A binder for the small ribosomal subunit protein bS6 from Lebetimonas faced a problem of mixed chemistry. The site lay largely on β-strands, where methionines, isoleucines and tyrosines sat among acidic and basic side chains. Covering nonpolar surface is generally favorable, but stripping water from a neighboring charge is costly unless a partner takes its place.

The target sequence was: MIRHYETMFILKPTLTDEEKEKNLQNMQELIAKEGGEVVALDKIGIRELAYPIKKFERGDYYIIYYKAPSNAMLELERQMRYNEDLLRFMTVKYENKKEIKRWEEMAKNVQ

The starting design, a helical minibinder of 77 residues, was: MTLAEVTYNYVKKAYDEKKETISKHEKKIIALSIYSLFYDIIEDAKKDPSNLIGFLELLSKEPEVLKDFLEVIKEVQ

The two are predicted to dock like this:
């Protein structure tokens, strides 16, 4: 029922700090509302894209580590699909003990 | 297994096998980049299948990458 998720996403680099923080807050609130728990948020920073997306050549990369029921993850992805501030997102599910231990180590090592 | 999971595993395997040392952040960025490329190729193929054919022809020269791409498409559908 509760799964360990990692969602990596890219925000448009032209967003203000306030717009970026609102996006992050909205995602964290959605996860909590849907019965999940945000464990860590890793702000990687702006990087060159391998190719332009929506005419942007750079993107602001984030990873959110959360534990949640699958419906919360699906709802997060649904909202991300329609979020014009996002360029891309990708979710990885961690299931067995070895994977979950790696997930825990990664989430813990976020500053 | 999802497209994201297959793409991530492919990137990790490729870098580990080449004994190239890269950070976990860099591995994840590369995985998302490959996933993003596959996403756009698939979306373009919905509009014009010739884009997919051209991409597959390039991949045929990289059989390990092609095998992983085809496996991912099977998992998504």
């Amino acid at each position: 029922m509760i799964r360990h998720y990692e969602t990596m996403f890219i925000l448009k680099p032209t967003l203000t700090d306030e717009e970026k923080e609102k996006n992050l807050q909205n995602m964290q609130e959605l996860i909590a509302k849907e019965g999940g728990e945000v464990v860590a948020l890793d702000k990687i920073g702006i990087r060159e894209l391998a190719y332009p997306i929506k005419k942007f050549e750079r993107g602001d990369y984030y990873i959110i580590y959360y534990k949640a029921p699958s419906n919360a993850m699906l709802e997060l992805e649904r909202q991300m699909r329609y979020n014009e501030d996002l360029l891309r997102f990708m979710t990885v599910k961690y299931e067995n003990k070895k994977e979950i231990k790696r997930w825990e180590e990664m989430a813990k090592n976020v500053q | 297994m999802t497209l994201a999971e297959v793409t991530y595993n492919y990137v990790k395997k490729a870098y580990d096998e080449k004994k190239e040392t890269i950070s976990k952040h860099e591995k994840k960025i590369i995985a998302l980049s490959i996933y993003s490329l596959f996403y756009d190729i698939i979306e373009d193929a919905k509009k014009d299948p010739s884009n997919l054919i051209g991409f597959l022809e390039l991949l045929s020269k990289e059989p390990e990458v092609l095998k992983d791409f085809l496996e991912v498409i099977k998992e998504v559908q």

All structures and outcomes described here are predictions from a structural model, and none was verified by measurement. The binder initially met the target mainly through helix 2. Each design was made from the best one so far, called the template.

The first design carried Asp44Glu in helix 2, where the aspartate had no lasting contact with the target. Honestly, the mutant looked like a step backward in the prediction. It could not be placed reliably on the target, so no contacts explained the cost of one extra methylene. The template stood.

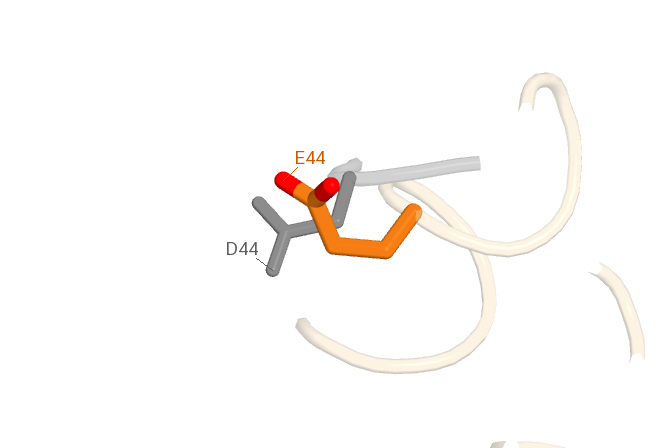
Asp44Glu, with the old side chain gray and the new one orange; target residues, blue in these close-ups, were too distant to draw here. The close-ups each come from a single predicted structure, whose polar contacts are dashed; the text follows the consensus of the predictions, so the two can differ.

The next design combined Leu32Glu, Leu37Lys and Tyr39Phe in helix 2. Leu32 had rested on the target's Met8, Ile10, Tyr61 and Met90, Leu37 had made a backbone hydrogen bond to its Tyr51, and Tyr39 had leaned on its Arg88. The substitutions reduced predicted affinity and were dropped. No dependable binding mode emerged. Putting a carboxylate into a nonpolar patch was a plausible cause, though it was not tested alone.

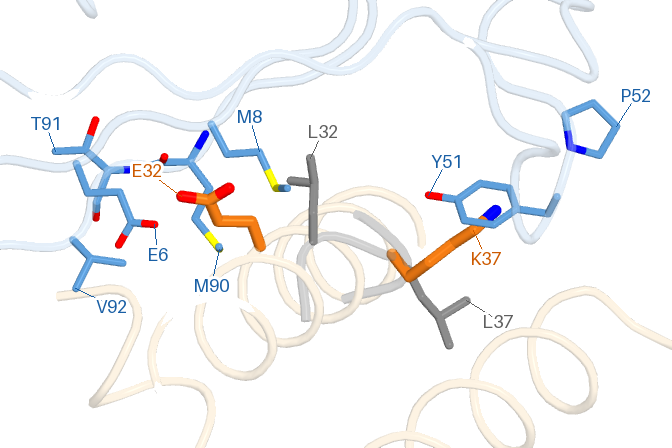
Leu32Glu and Leu37Lys overlaid on the template's pose, near target Met8, Tyr51 and Met90.

Leu32Phe changed only the leucine lying on target Met8, Ile10, Tyr61 and Met90. For the binder carrying it, modelled association was favored over the template. The ring kept those partners and also reached the target's Phe9, Arg88 and Phe89, probably filling the patch more completely while remaining nonpolar. This design became the template.

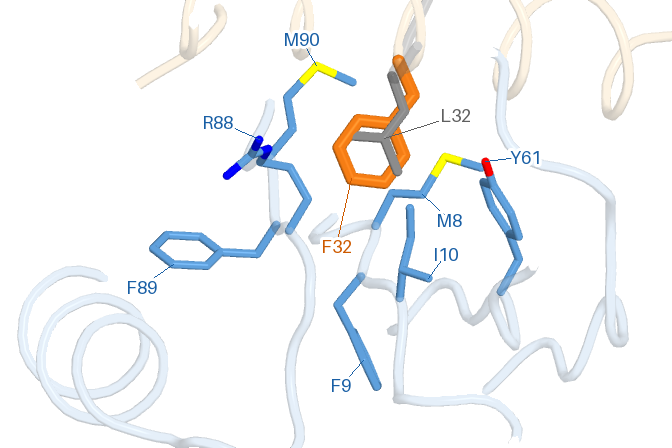
Leu32Phe among target Met8, Phe9, Ile10, Tyr61, Arg88, Phe89 and Met90.

Gly54Glu replaced a helix 3 glycine that had no regular target partner. This mutant looked like a large improvement in the model and was carried forward. Glu54 had no such partner either, but binder Leu37 traded its backbone hydrogen bond to target Tyr51 for packing, and binder Gln77 settled against target Val92. Glutamate favors a helix more than glycine does, so it may have steadied the fold; the contacts alone did not explain so large a gain.

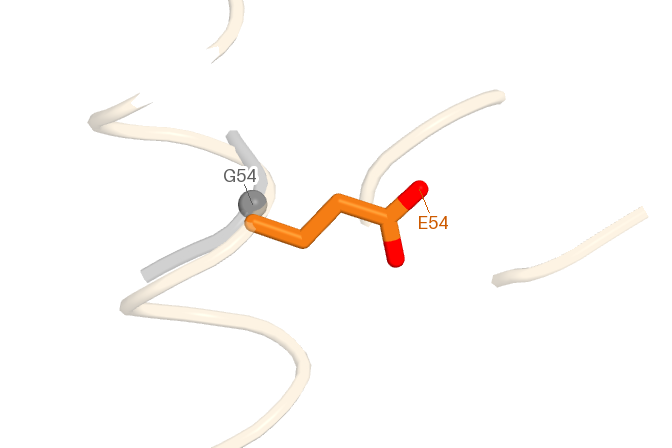
Gly54Glu, with the old binder overlaid on the new pose and no target residue in range.

Asp40Thr altered a helix 2 aspartate that had packed against and hydrogen-bonded to target Tyr51 while forming a salt bridge with target Arg88. The substitution was about neutral for predicted affinity and was not kept. Thr40 still touched Tyr51 and made a hydrogen bond to Arg88. Among other shifts, binder Ser36 lost its hydrogen bonds to Tyr51, while binder Glu26 paired with target Arg47. Gains and losses apparently balanced.

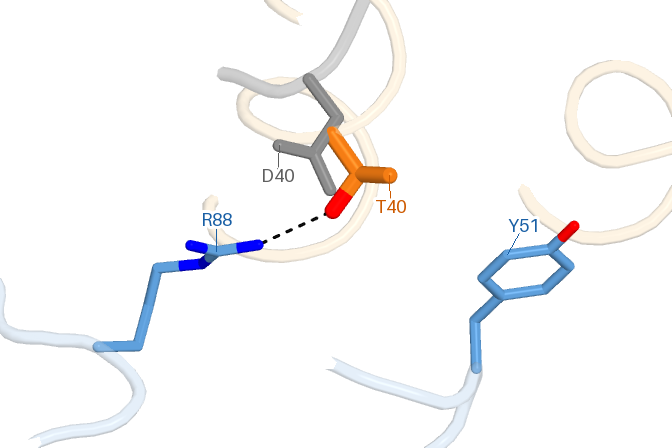
Asp40Thr beside target Tyr51 and Arg88.

Lys28Leu, Glu75Arg and Gln77Arg came together. Lys28, in helix 2, had formed a salt bridge with the target's Glu6 and lain against its Met8 and Ile63. Glu75, in helix 4, had grazed target Thr91, Val92 and Lys93, while the terminal Gln77 had packed on that stretch and bonded backbone to backbone with Thr91. For this binder, predicted association was strongly disfavored, and the template stood. Leu28 lost the salt bridge and Ile63, and Arg77 kept only the backbone bond. Arg75 met Val92 and paired with target Glu99, but approached target Arg102. Lost pairing, lost packing and repulsion could each have contributed.

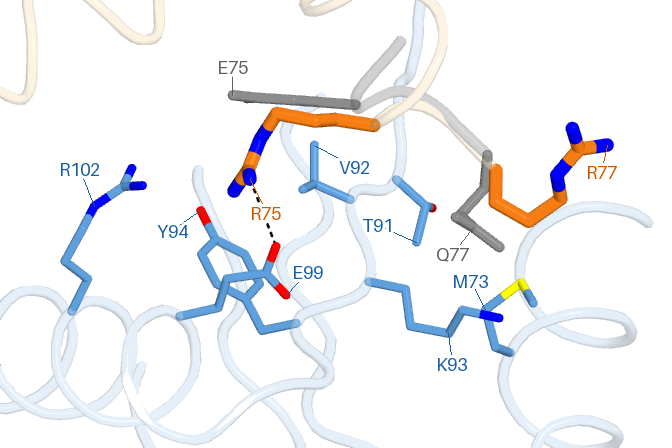
Gln77Arg and Glu75Arg near target Thr91, Val92, Lys93, Glu99 and Arg102.

His25Thr replaced a helix 2 histidine that had touched target Asp42 and Ile44, hydrogen-bonding to the aspartate. Honestly, the mutant looked like a wash in the model, and it was not adopted. Thr25 retained only Ile44, while binder Glu26 paired with target Arg47 and binder Lys28 reached target Met106. The histidine's hydrogen bond therefore seemed replaceable.

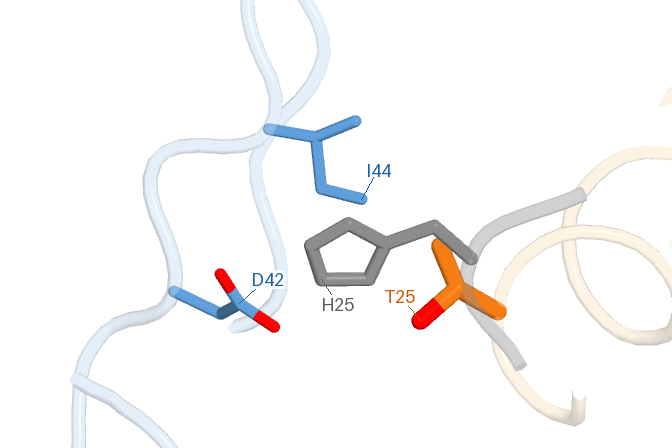
His25Thr beside target Asp42 and Ile44.

Another design joined Val6Ile, His25Asn and Ile29Met. Val6, in helix 1, had lacked a stable target contact, His25 had engaged target Asp42 and Ile44, and Ile29, in helix 2, had rested on target Arg47 and Tyr61. The substitutions lowered computed affinity and were discarded. Ile6 reached target Tyr51, Asn25 only brushed Asp42, and Met29 exchanged Arg47 for target Met8. Thinner packing at position 25 or a more flexible chain at 29 might have been responsible.

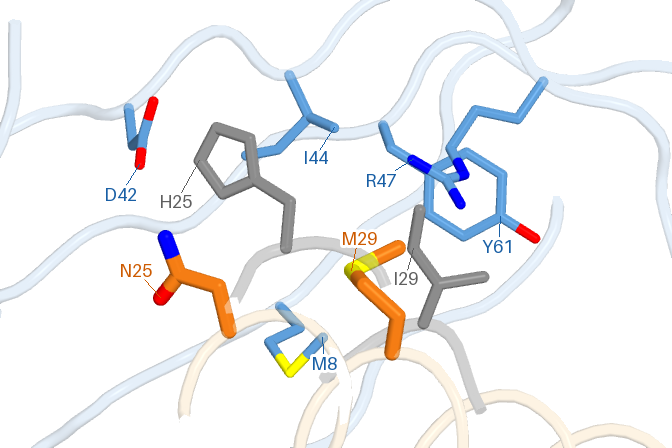
Ile29Met and His25Asn with target Met8, Asp42, Ile44, Arg47 and Tyr61.

Ile29Met also appeared with Val6Asn and Leu37Arg. In the template, Ile29 lay on target Arg47 and Tyr61, Val6 had no lasting target partner, and Leu37 lay on target Tyr51. Modelled association was heavily disfavored relative to the template, which was retained. No trustworthy pose was found. Making two nonpolar positions polar may have disturbed both fold and interface, but the effects could not be separated.

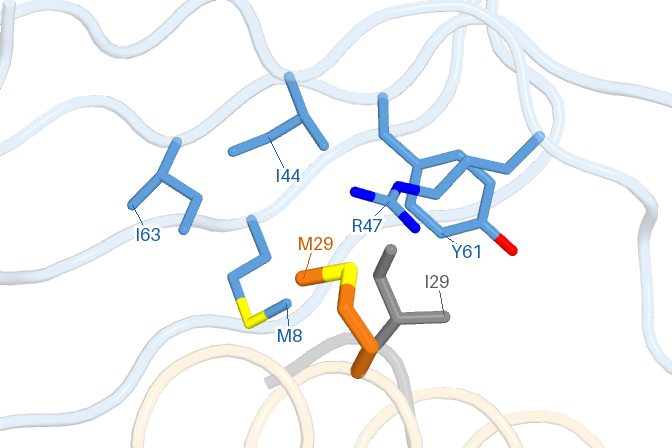
Ile29Met with target Met8, Ile44, Arg47, Tyr61 and Ile63.

Phe32Tyr added a hydroxyl to the ring seated among target Met8, Phe9, Ile10, Tyr61, Arg88, Phe89 and Met90. The mutant looked like a large step backward in the prediction, so phenylalanine stayed. Tyr32 hydrogen-bonded to target Glu6 and touched target Val92, keeping only Met8 and Met90 of the former partners. Binder Ser36 also lost its hydrogen bonds to target Tyr51. The hydroxyl's need for a polar partner probably drew the ring out of its nonpolar seat.

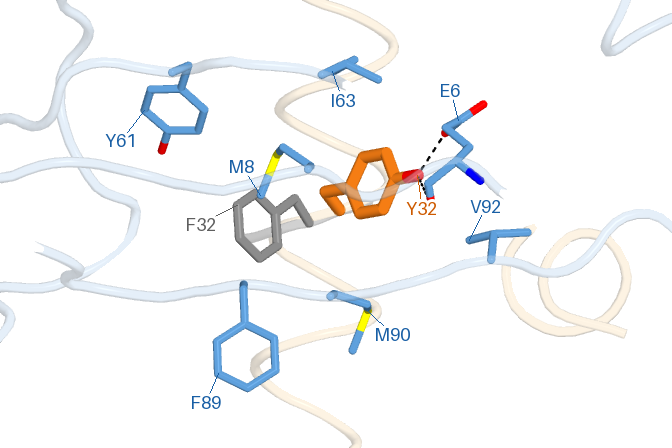
Phe32Tyr among target Glu6, Met8, Tyr61, Met90 and Val92.

His25Ile, Ala31Ile and Leu70Ile were made together. His25 had contacted target Asp42 and Ile44, whereas Ala31 in helix 2 and Leu70 in helix 4 had no persistent target contacts. The substitutions enhanced predicted affinity, and all three entered the template. Ile25 lay on target Met106, Ile31 skimmed target Met90, and Ile70 stayed out of the interface. Binder Leu3, Lys24 and Glu26 gained contacts with target Tyr51, Met106 and Arg47, respectively, although binder Lys28 and Ile29 lost some packing. Covering Met106 may have helped, but no single mutation could be credited.

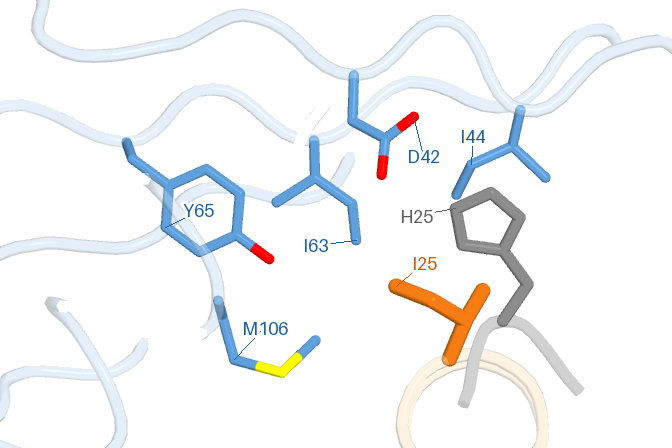
His25Ile with target Asp42, Ile44, Ile63, Tyr65 and Met106.

Ile29Phe, Phe32Leu and Tyr39Arg all fell in helix 2. Ile29 had touched target Arg47, Phe32 had filled the patch around target Met8 and Met90, and Tyr39 had leaned on target Arg88. For this binder, computed association was strongly disfavored, and the template stood. Phe29 added target Ile44 and Tyr61, but Leu32 lost target Phe9, Arg88 and Phe89, and Arg39 merely grazed Phe89. Binder Lys24 and Ile25 also left target Met106. The earlier comparison of leucine with phenylalanine suggested that position 32 explained part of the loss.

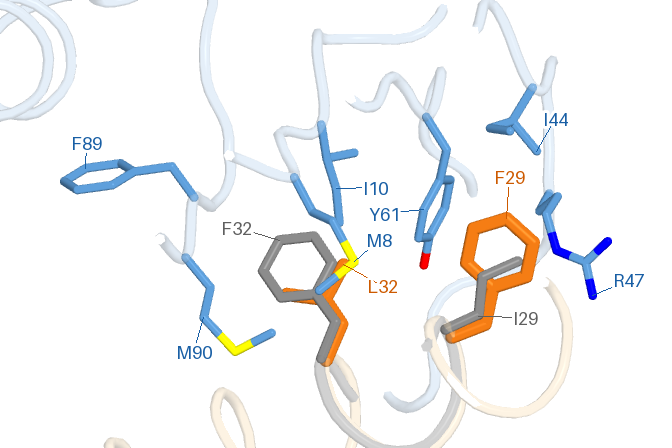
Phe32Leu and Ile29Phe among target Met8, Ile10, Ile44, Arg47, Tyr61 and Met90.

Glu20Gln in a loop, Asp44Glu in helix 2 and Ile73Leu in helix 4 changed residues without stable target contacts. Honestly, the modelled mutant looked like a major setback, and it was dropped. The new residues were equally uninvolved, though binder Ile25 lost target Met106. The contacts offered little explanation.

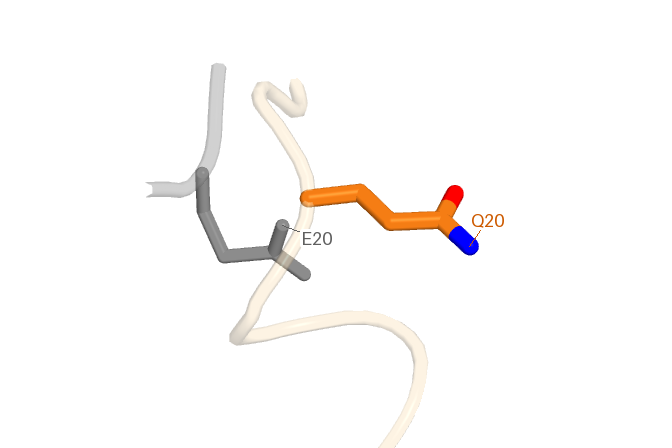
Glu20Gln, with no target residue near enough to draw.

Ala14Gln lengthened a helix 1 side chain that had no regular target partner. The substitution sharply reduced predicted affinity and was rejected. Gln14 found no partner either, yet the interface shifted: binder Leu3, Ile25 and Leu37 lost target Tyr51, Met106 and Ala50, respectively, while binder Ile25 and Ile29 gained target Ile44 and Tyr61. The larger residue may have altered how the binder's helices packed together.

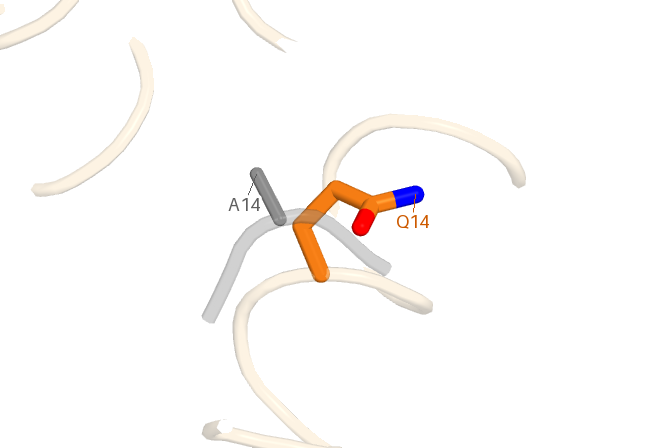
Ala14Gln, with the old binder superimposed on the new pose and no target residue nearby.

Lys24Glu reversed the charge of a helix 2 residue that had formed a salt bridge with target Glu105 and rested on target Met106. For the binder carrying it, predicted association was on par with the template, which stayed. Glu24 lost the salt bridge but kept Met106. The ion pair was probably worth little, as is common where water competes for both charges.

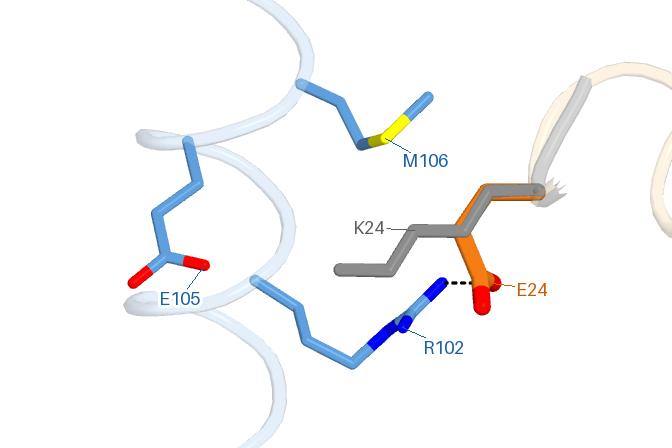
Lys24Glu near target Arg102, Glu105 and Met106.

Glu26Thr and Lys28Asp in helix 2 were combined with Glu75Trp in helix 4. Glu26 had paired with target Arg47. Lys28 had paired with the target's Glu6, hydrogen-bonded to its Tyr94 and touched its Met106, while Glu75 had only skimmed target Thr91 through Lys93. The substitutions greatly reduced computed affinity and were not kept. The model found no reliable placement. Removing both salt bridges and setting an acid near Glu6 was a plausible cause, though the bulky tryptophan could also have mattered.

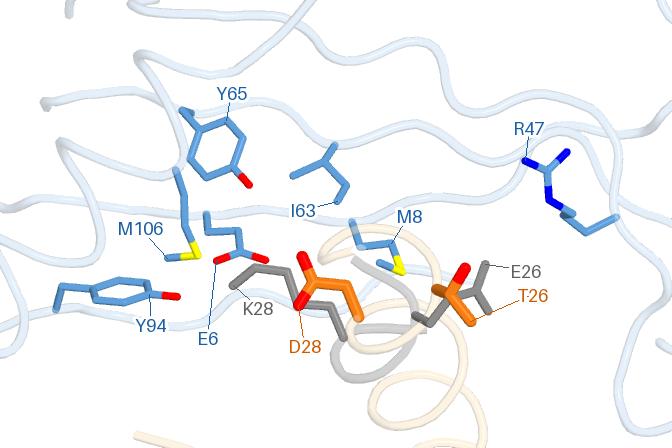
Lys28Asp and Glu26Thr with target Glu6, Arg47, Tyr94 and Met106.

Glu20Gln was then made alone, at the loop position that lacked a lasting target contact. For this binder, modelled association was strongly disfavored relative to the template. Gln20 remained outside the interface, but contacts shifted as they had with Ala14Gln, including the departure of binder Ile25 from target Met106. This mutation could thus have accounted for the earlier loss alongside Asp44Glu and Ile73Leu. The charge perhaps supported the binder's own structure, although the contacts did not establish that.

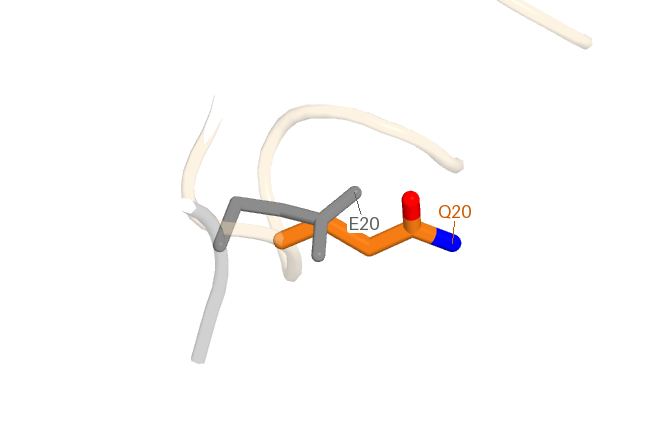
Glu20Gln in close-up, with no target residue within drawing distance.

The best design overall carried His25Ile, Ala31Ile, Leu32Phe, Gly54Glu and Leu70Ile. It was predicted to bind far better than the start, with a confidently modelled interface.

Its sequence was: MTLAEVTYNYVKKAYDEKKETISKIEKKIIIFSIYSLFYDIIEDAKKDPSNLIEFLELLSKEPEVLKDFIEVIKEVQ

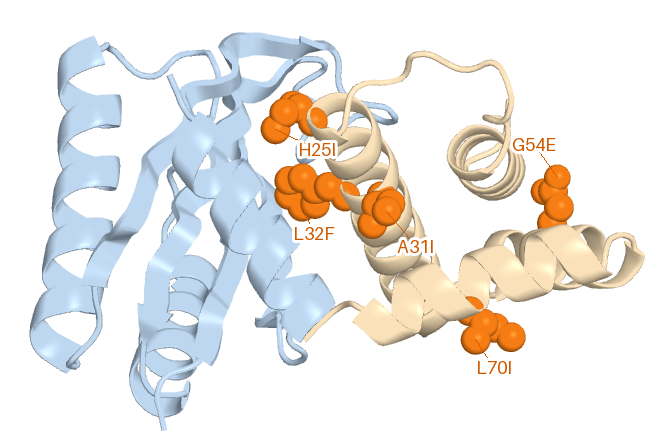
The whole final complex, with the target pale blue, the binder pale orange and the side chains changed from the start as orange spheres.

The predictions favored an interface carried by binder helix 2, with phenylalanine at position 32 on the target's patch around Met8, Ile10, Tyr61 and Met90. Leucine covered less of it, and tyrosine fared much worse. Around that ring, the best design matched charges, pairing binder Glu26, Lys28 and Asp40 with target Arg47, Glu6 and Arg88. It also laid binder Ile25, Tyr35, Leu37 and Tyr39 on target Met106, Met90, Tyr51 and Arg88, respectively, and joined the backbone of binder Gln77 to target Thr91. Binder position 24 tolerated charge reversal, and positions 25 and 40 tolerated threonine in an earlier template.

The predictions disfavored polar groups at position 32 and designs that replaced Lys28 or Ile29 or put a positive charge at 37, although those three positions changed only alongside others. Away from the interface, they favored glutamate at binder positions 20 and 54 and a small alanine at 14, probably because these helped hold the binding helix in place.